# A minibinder interface on a CN hydrolase domain-containing protein

The target, a CN hydrolase domain-containing protein from unclassified Acidobacteriota: MAKTGPDMQRVPEFNVGDLASPKAAMSVAISVVLRADEIPADSPDLIVFPEGISWDQIHFAAARHPHAAIVGGVDEGGRIRAALWHAGANRIDYRKIGTDGRTKGSGLLPQAWPVYEFDDRCVGVLLCMDIDFAVFSRAVVERIQSSQHPWKFLCVPANMGSYWFEGSNIGAHLAGMHVIVCNHTNFHQVRCASFVTNTTGSKIHIQENHEPIHVKLPAPV

The starting minibinder: MVDLDDVDDLDDMEEDVKKLKKKLEQGKNLSADDVIEAIAEILGLDPDEVKEALEEFAEDKGFSLEEVYKLVLNPDQIYRFVWIIAIFKEYKNL

Predicted structure:
């Protein structure tokens, strides 16, 4: 049991459920989109929206793509709630902790790390600037890194004019997972960068022009 | 010290940060130490506690402390730094 925060206890070494999945899927299809109508008819496995979307967009995407995991930052009256929607429900309970002054922060860590394991994958969510809160972001990253699932994803719904990924040791801190940032918004006029990384921190798909990313990642070796 | 569970404290904090942001935007000759003291006053902390939080941020991101001090002078970053400091202080003993 974690001492004073969300449960940080690692998965036991003999978790039978994890051992029943001997192979990862051959590939994972990812869409990074601003709106649900940008998602291809051939359903992706993972859909990542930015910060500032509506529950209507999440529900519309879920109705059309019922097997996808759907991630986003939902605007609930000026407060942001993380969505990680899969199989008919939001699988995490995480409200954005801080703010840049355009929304209101909760000031509270979530009761459980916003990480969801299903099938052959582990998906975690960090909302925008909350990635900069080391006591929280490091714990979420370590929880993902400790997963026995072969696919590991960190999804970052964002609405930021700049990101300090280039100025940090991102490869060392985020090793072993694909990082997916959706930083597409009509509110940013200067820079809008969304990207997907490989598992060593290198960006393998980048969009700076409000266009979606549609990518198929090969199964991990 | 700001109580992050208290909506009125959060509202007061955010209003004070808005005023600090405006001072930075107006091109006032504020040093990093001036901003650190302003943040400490806003959050009800000692300036050394603010510096401790900034040192942790620098280590986490791989920045030098000098680079972080330059960043706190950027008005577009001030809300972010106030929240970084507040969250660190509240939860550093987790």
């Amino acid at each position: 049991m974690a001492k004073t925060g969300p449960d940080m206890q690692r998965v036991p070494e003999f978790n039978v459920g994890d051992l029943a999945s001997p192979k990862a899927a051959m590939s994972v299809a990812i869409s990074v989109v601003l709106r649900a109508d940008e998602i291809p008819a051939d359903s992706p496995d993972l859909i990542v929206f930015p910060e500032g979307i509506s529950w209507d967009q999440i529900h519309f995407a879920a109705a059309r793509h019922p097997h996808a995991a759907i991630v986003g930052g939902v605007d609930e009256g000026g407060r942001i709630r993380a969505a990680l929607w899969h199989a008919g429900a939001n699988r995490i309970d995480y409200r954005k902790i801080g703010t840049d002054g355009r929304t209101k922060g909760s000031g509270l860590l979530p009761q459980a790390w916003p990480v969801y394991e299903f099938d052959d994958r582990c998906v975690g969510v960090l909302l925008c600037m909350d990635i900069d809160f080391a006591v929280f972001s490091r714990a979420v990253v370590e929880r993902i890194q400790s997963s026995q699932h072969p696919w590991k994803f960190l999804c970052v719904p964002a609405n930021m004019g700049s990101y300090w990924f280039e100025g940090s040791n991102i490869g060392a801190h985020l090793a072993g997972m694909h990082v997916i940032v959706c930083n597409h918004t009509n509110f940013h006029q200067v820079r809008c960068a969304s990207f997907v990384t490989n598992t060593t921190g290198s960006k393998i798909h980048i969009q700076e022009n409000h266009e979606p990313i549609h990518v198929k990642l090969p199964a991990p070796v | 010290m700001v109580d992050l569970d208290d909506v009125d404290d959060l509202d007061d904090m955010e209003e004070d940060v808005k005023k600090l942001k405006k001072k930075l935007e107006q091109g006032k000759n504020l040093s990093a130490d001036d901003v650190i003291e302003a943040i400490a006053e806003i959050l009800g902390l000692d300036p050394d506690e603010v510096k401790e939080a900034l040192e942790e941020f620098a280590e986490d991101k791989g920045f030098s402390l000098e680079e972080v001090y330059k960043l706190v002078l950027n008005p577009d970053q001030i809300y972010r730094f106030v929240w970084i400091i507040a969250i660190f202080k509240e939860y550093k003993n987790l």

The site combines hydrophobic target residues (Ile97, Phe133, Trp164), charged ones (Lys104, Asp132, Arg138) and a glycine-rich loop. The binder meets it mainly through helices 3 and 5.

All structures and binding effects here are computed, not measured. Each trial makes substitutions in the reference, the best binder design so far.

## Polar contacts around the site

Trial 1. If p.Lys61Ala and p.Tyr91Phe go ahead, the reference is predicted to remain the far better binder. The variant has no reliable pose. Alanine cannot keep binder Lys61's salt bridge to target Asp132, and phenylalanine lacks the hydroxyl with which binder Tyr91 presumably bonds to the target's Gly107 backbone. Either loss could matter.

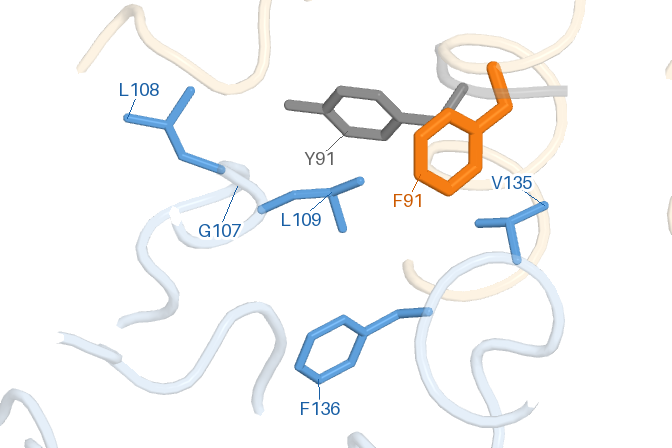
p.Tyr91Phe, overlaid on the earlier pose near target Gly107, Leu109 and Val135, with the old side chain gray, the new orange and target residues blue. In every panel, a dashed line is a polar contact in that particular model; the description keeps to bonds found in a majority of the models.

Trial 2. Carrying p.Leu10Ile and p.Glu56Arg, the binder is predicted to be much weaker, with no dependable pose. Binder Leu10 only grazes target Gly105 and Ser106, and Glu56 has no stable partner, so the old contacts do not explain the drop.

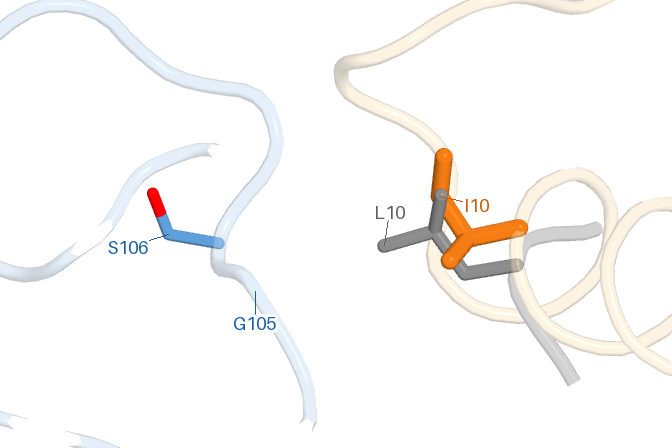
p.Leu10Ile beside target Gly105 and Ser106.

Trial 3. The p.Glu14Trp and p.Tyr79Phe variant is expected to bind far worse, and its placement is uncertain. Tryptophan cannot replace binder Glu14's salt bridge to target Lys104, while position 79, against target Asp100 and Gly101, loses a hydroxyl. The charge loss is a plausible but unisolated cause.

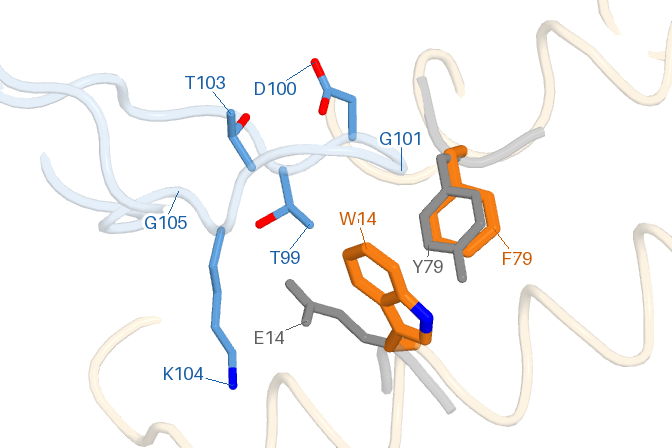
p.Glu14Trp and p.Tyr79Phe near target Asp100, Gly101 and Lys104.

## Helices 4 and 5 and the binder's loops

Trial 4. With p.Glu67Lys and p.Tyr79Ile, predicted affinity comes out ahead, and this variant becomes the reference. Binder Ile79 keeps target Asp100 and Gly101 and adds Thr99, suggesting that a compact, branched side chain fits this loop. Position 67 has no stable contact before or after, and binder Asp60 loses a backbone hydrogen bond to target His173. Neither substitution can take sole credit.

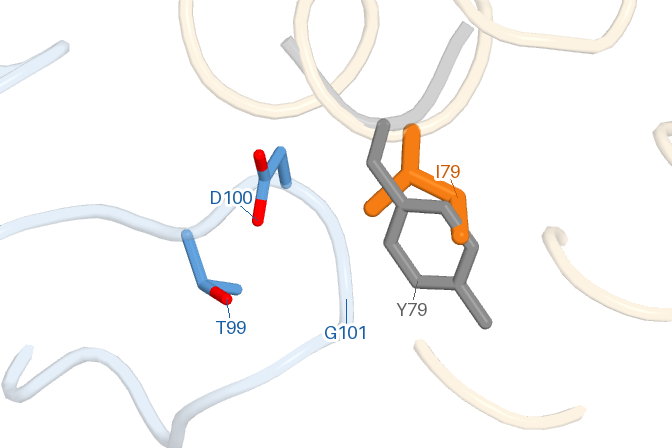
p.Tyr79Ile against target Thr99, Asp100 and Gly101.

Trial 5. As for p.Asp5Thr and p.Leu94Val, the binder ends up with about the same modelled affinity, and the reference stands. Binder Thr5 settles against target Leu108, which aspartate only brushes, while the shorter Val94 loses target Leu109 and Trp113. These changes may cancel, or both may matter little.

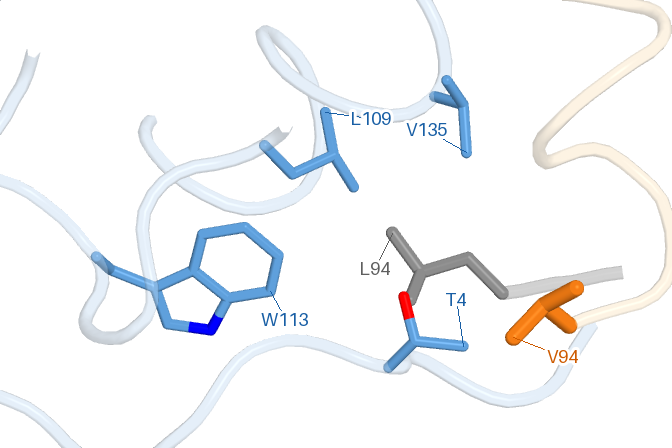
p.Leu94Val near target Leu109 and Trp113.

Trial 6. If p.Gln77Asn goes ahead, the reference is predicted to be roughly matched, so it stays. Both amides rest on target Trp164 from a binder loop, and the shorter one apparently suffices in this background.

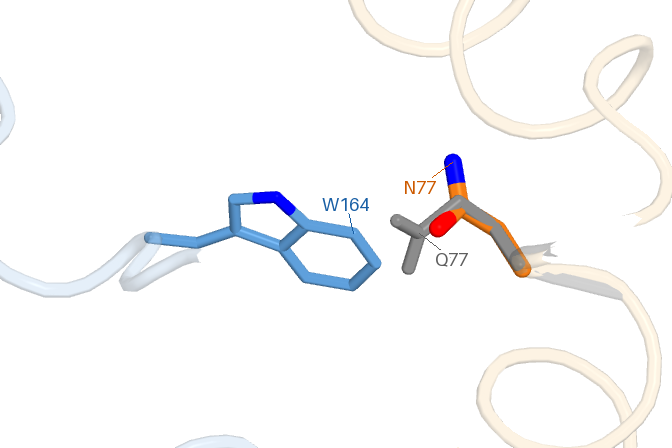
p.Gln77Asn beside target Trp164, with the old binder overlaid on the new pose.

## Helix 3 and target Arg138

Trial 7. Carrying p.Glu56Val, the binder is predicted to bind much like the reference, which is retained. Binder Glu56 now pairs with target Arg138, whereas valine merely skims Ala134. The salt bridge may be dispensable, or offset by new contacts from binder Phe57 to target Asp132 and from binder Tyr91 to the target's Leu109 backbone.

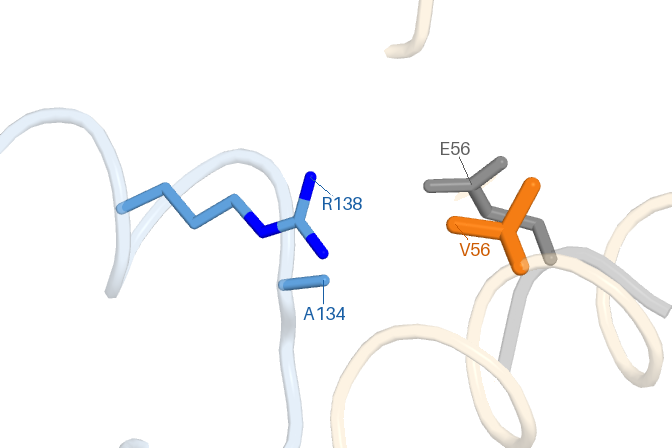
p.Glu56Val near target Ala134 and Arg138.

Trial 8. The p.Asp60Phe variant is computed to bind better and becomes the reference. Binder Asp60 touches target Ala134 and pairs with Arg138; the ring gives up that pairing but lies against Asp132, Ala134, Arg138 and His173. Broad packing seems worth more here than charge, since an aromatic face can cover both arginine and histidine. Binder Lys67 also gains a salt bridge to target Glu166.

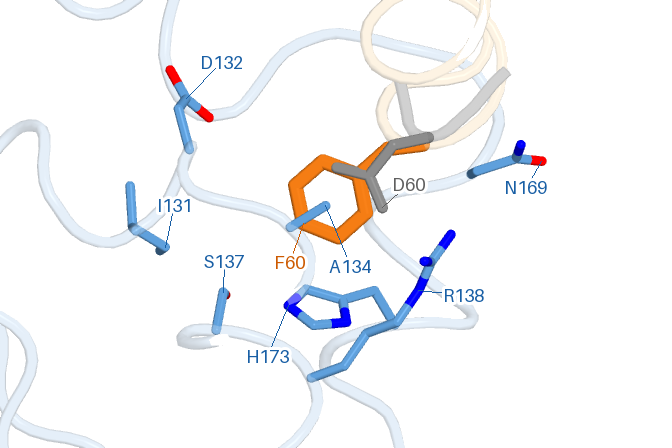
p.Asp60Phe among target Asp132, Ala134, Arg138 and His173.

## Helices 1 and 5

Trial 9. With p.Glu14Met and p.Gln77Asn, predicted affinity comes out behind. Binder Met14 only brushes target Thr99, and both Glu14 and Asp11 lose their salt bridges to target Lys104. Binder Asn77 trades glutamine's hydrogen bond to target Tyr163 for packing on Trp164. Its earlier neutrality points toward position 14, though the reference has since changed.

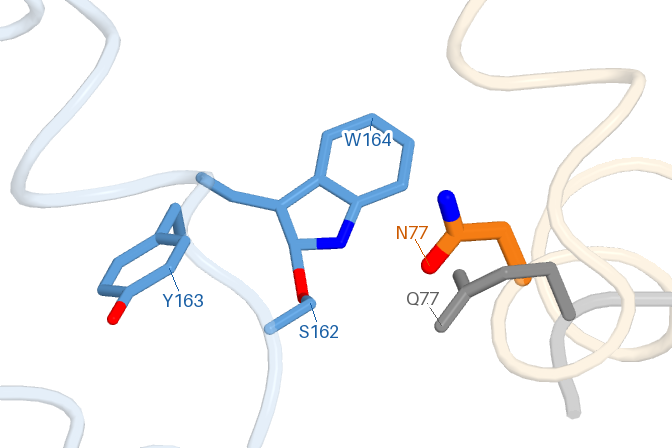
p.Gln77Asn near target Tyr163 and Trp164.

Trial 10. As for p.Ile87Arg and p.Lys92Glu, the binder ends up binding far worse in the model. Binder Arg87 keeps target Gly107 and Phe133 but loses Ile97, and the pose shifts. Position 92 barely reaches target Val135 with either charge, so the likelier cause is a charge placed in a hydrophobic patch.

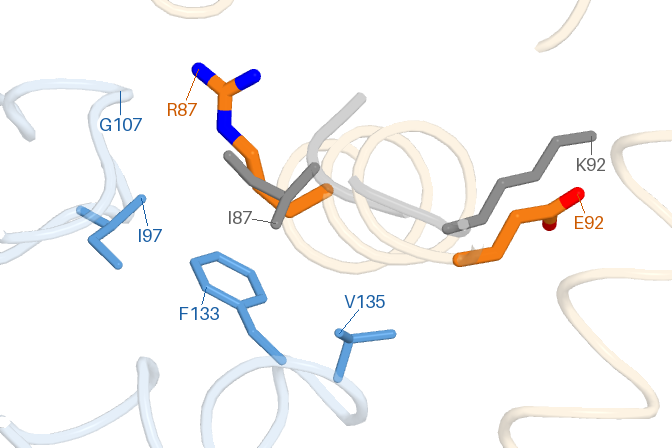
p.Ile87Arg and p.Lys92Glu near target Ile97, Gly107, Phe133 and Val135.

Trial 11. If p.Arg80Tyr and p.Ile87Tyr go ahead, the reference is expected to be much the better binder. Binder Tyr80 still packs against target Met129 and Trp164, but reduces the Asp132 salt bridge to a hydrogen bond. Binder Tyr87 keeps its packing and adds hydrogen bonds to the target's Ile97 and Gly107 backbone, while binder Ile79 and Trp83 lose some loop contact. Lost charge or added bulk may outweigh the new bonds.

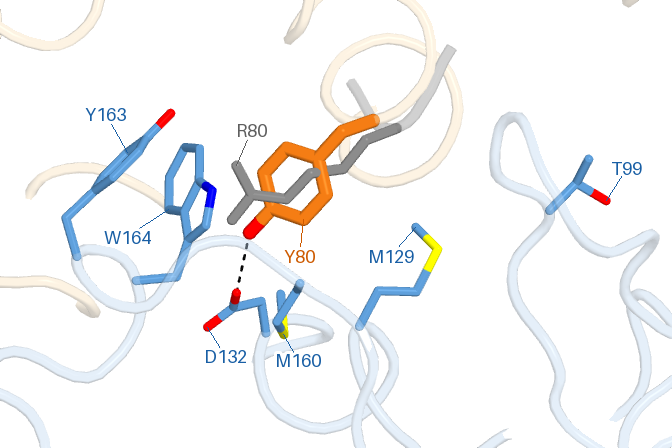
p.Arg80Tyr among target Met129, Asp132 and Trp164.

## The end of helix 3 and the chain termini

Trial 12. Carrying p.Gly62Met, the binder is predicted to be weaker. Binder Gly62, just past helix 3, hydrogen-bonds through its backbone to target Ser168; methionine only leans on that serine. Glycine probably permits a backbone shape or close approach that this larger residue cannot.

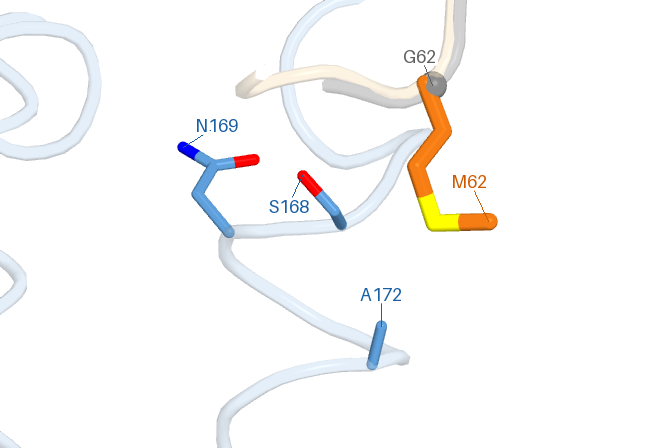
p.Gly62Met beside target Ser168 and Asn169.

Trial 13. The p.Phe60Met and p.Leu71Phe variant is predicted to bind much worse. Binder Met60 keeps target Asp132, Ala134 and His173, even adding a backbone hydrogen bond to the histidine, but loses Arg138. Binder Phe71 presses on target Tyr163, which leucine hardly reaches. Losing the ring at 60 may be responsible, though crowding at 71 is also possible.

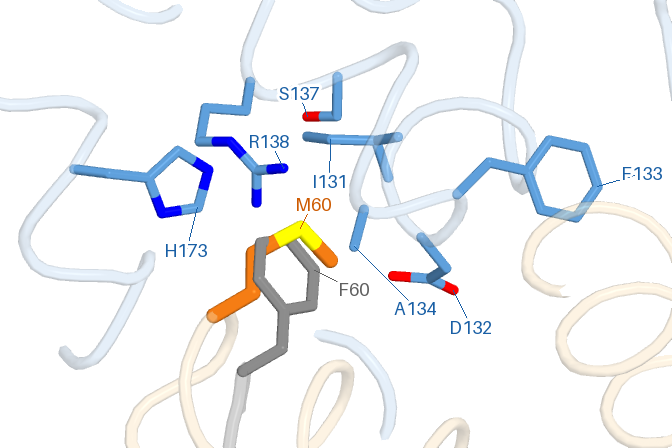
p.Phe60Met among target Asp132, Ala134, Arg138 and His173.

Trial 14. With p.Lys61Tyr and p.Ile79Lys, computed affinity falls behind the reference. Binder Tyr61 swaps the salt bridge to target Asp132 for a hydrogen bond, and loses bonds to the target's Trp164 and Ser168 backbone despite wider packing. Binder Lys79 keeps only target Thr99, with no pairing to Asp100. Both changes plausibly contribute.

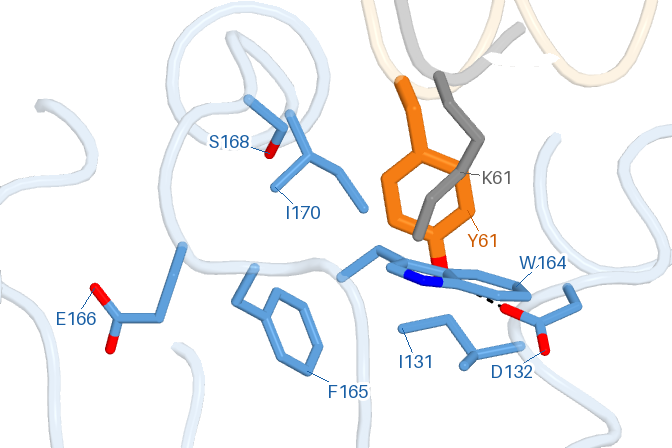
p.Lys61Tyr near target Asp132, Trp164, Ser168 and Ile170.

Trial 15. As for p.Leu4Met and p.Leu94Ala, the binder ends up with far lower predicted affinity. Binder Leu4 rests on target Gly107 and Leu94 grazes target Thr4 and Gly5; neither replacement holds a contact. Binder Ile87 and Tyr91 also lose Gly107, and Glu14 loses target Lys104, suggesting a wider loosening along this target loop.

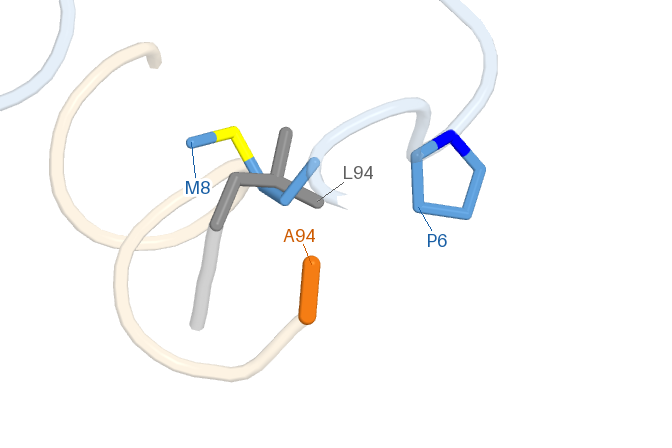
p.Leu94Ala near target Pro6 and Met8, with the old binder overlaid on the new pose.

Trial 16. If p.Phe60Ala and p.Gln77Ile go ahead, the reference is predicted to be by far the better binder. Binder Ala60 retains only a slight touch on target Ala134, and Ile77 packs against target Tyr163 without glutamine's hydrogen bond. Binder Glu56 also loses target Arg138. The vacated ring site is a likely, though unisolated, cause.

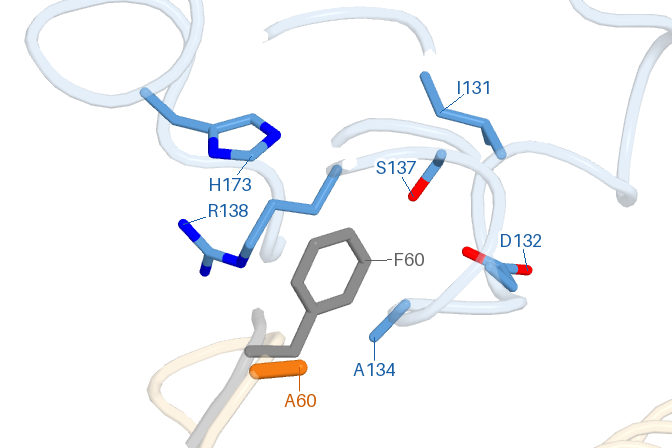
p.Phe60Ala near target Asp132, Ala134, Arg138 and His173.

## The whole interface

The best design comes from trial 8 and carries p.Asp60Phe, p.Glu67Lys and p.Tyr79Ile. It is predicted to bind better than the starting design, with a confidently modelled interface.

Its sequence: MVDLDDVDDLDDMEEDVKKLKKKLEQGKNLSADDVIEAIAEILGLDPDEVKEALEEFAEFKGFSLEKVYKLVLNPDQIIRFVWIIAIFKEYKNL

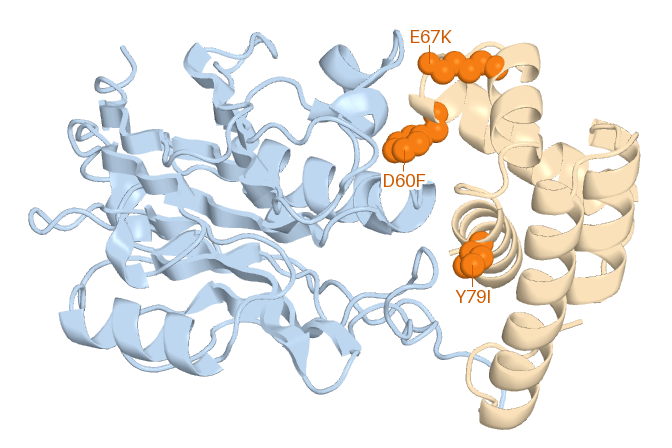
The final complex, with the target pale blue, the binder pale orange and side chains that differ from the start as orange spheres.

The predictions favor a hydrophobic core in binder helix 5, with Trp83 (never varied) and Ile87 on target Ile97 and Phe133, and compact Ile79 on the Thr99 to Gly101 loop. They favor phenylalanine at binder position 60, across target Ala134, Arg138 and His173, and glycine at 62 for backbone bonding to target Ser168. These two preferences are the best isolated.

Paired substitutions suggest, less firmly, keeping positive binder Lys61 and Arg80 on target Asp132, acidic Glu14 on target Lys104, and Leu4 and Tyr91 by target Gly107. Binder Lys67 complements target Glu166, while positions 5, 56, 77 and 94 tolerate some change in earlier references. The predictions discourage shrinking the ring at 60, enlarging 62, introducing charge or bulk at 87, and trading the Asp132 salt bridges for neutral hydrogen bonds.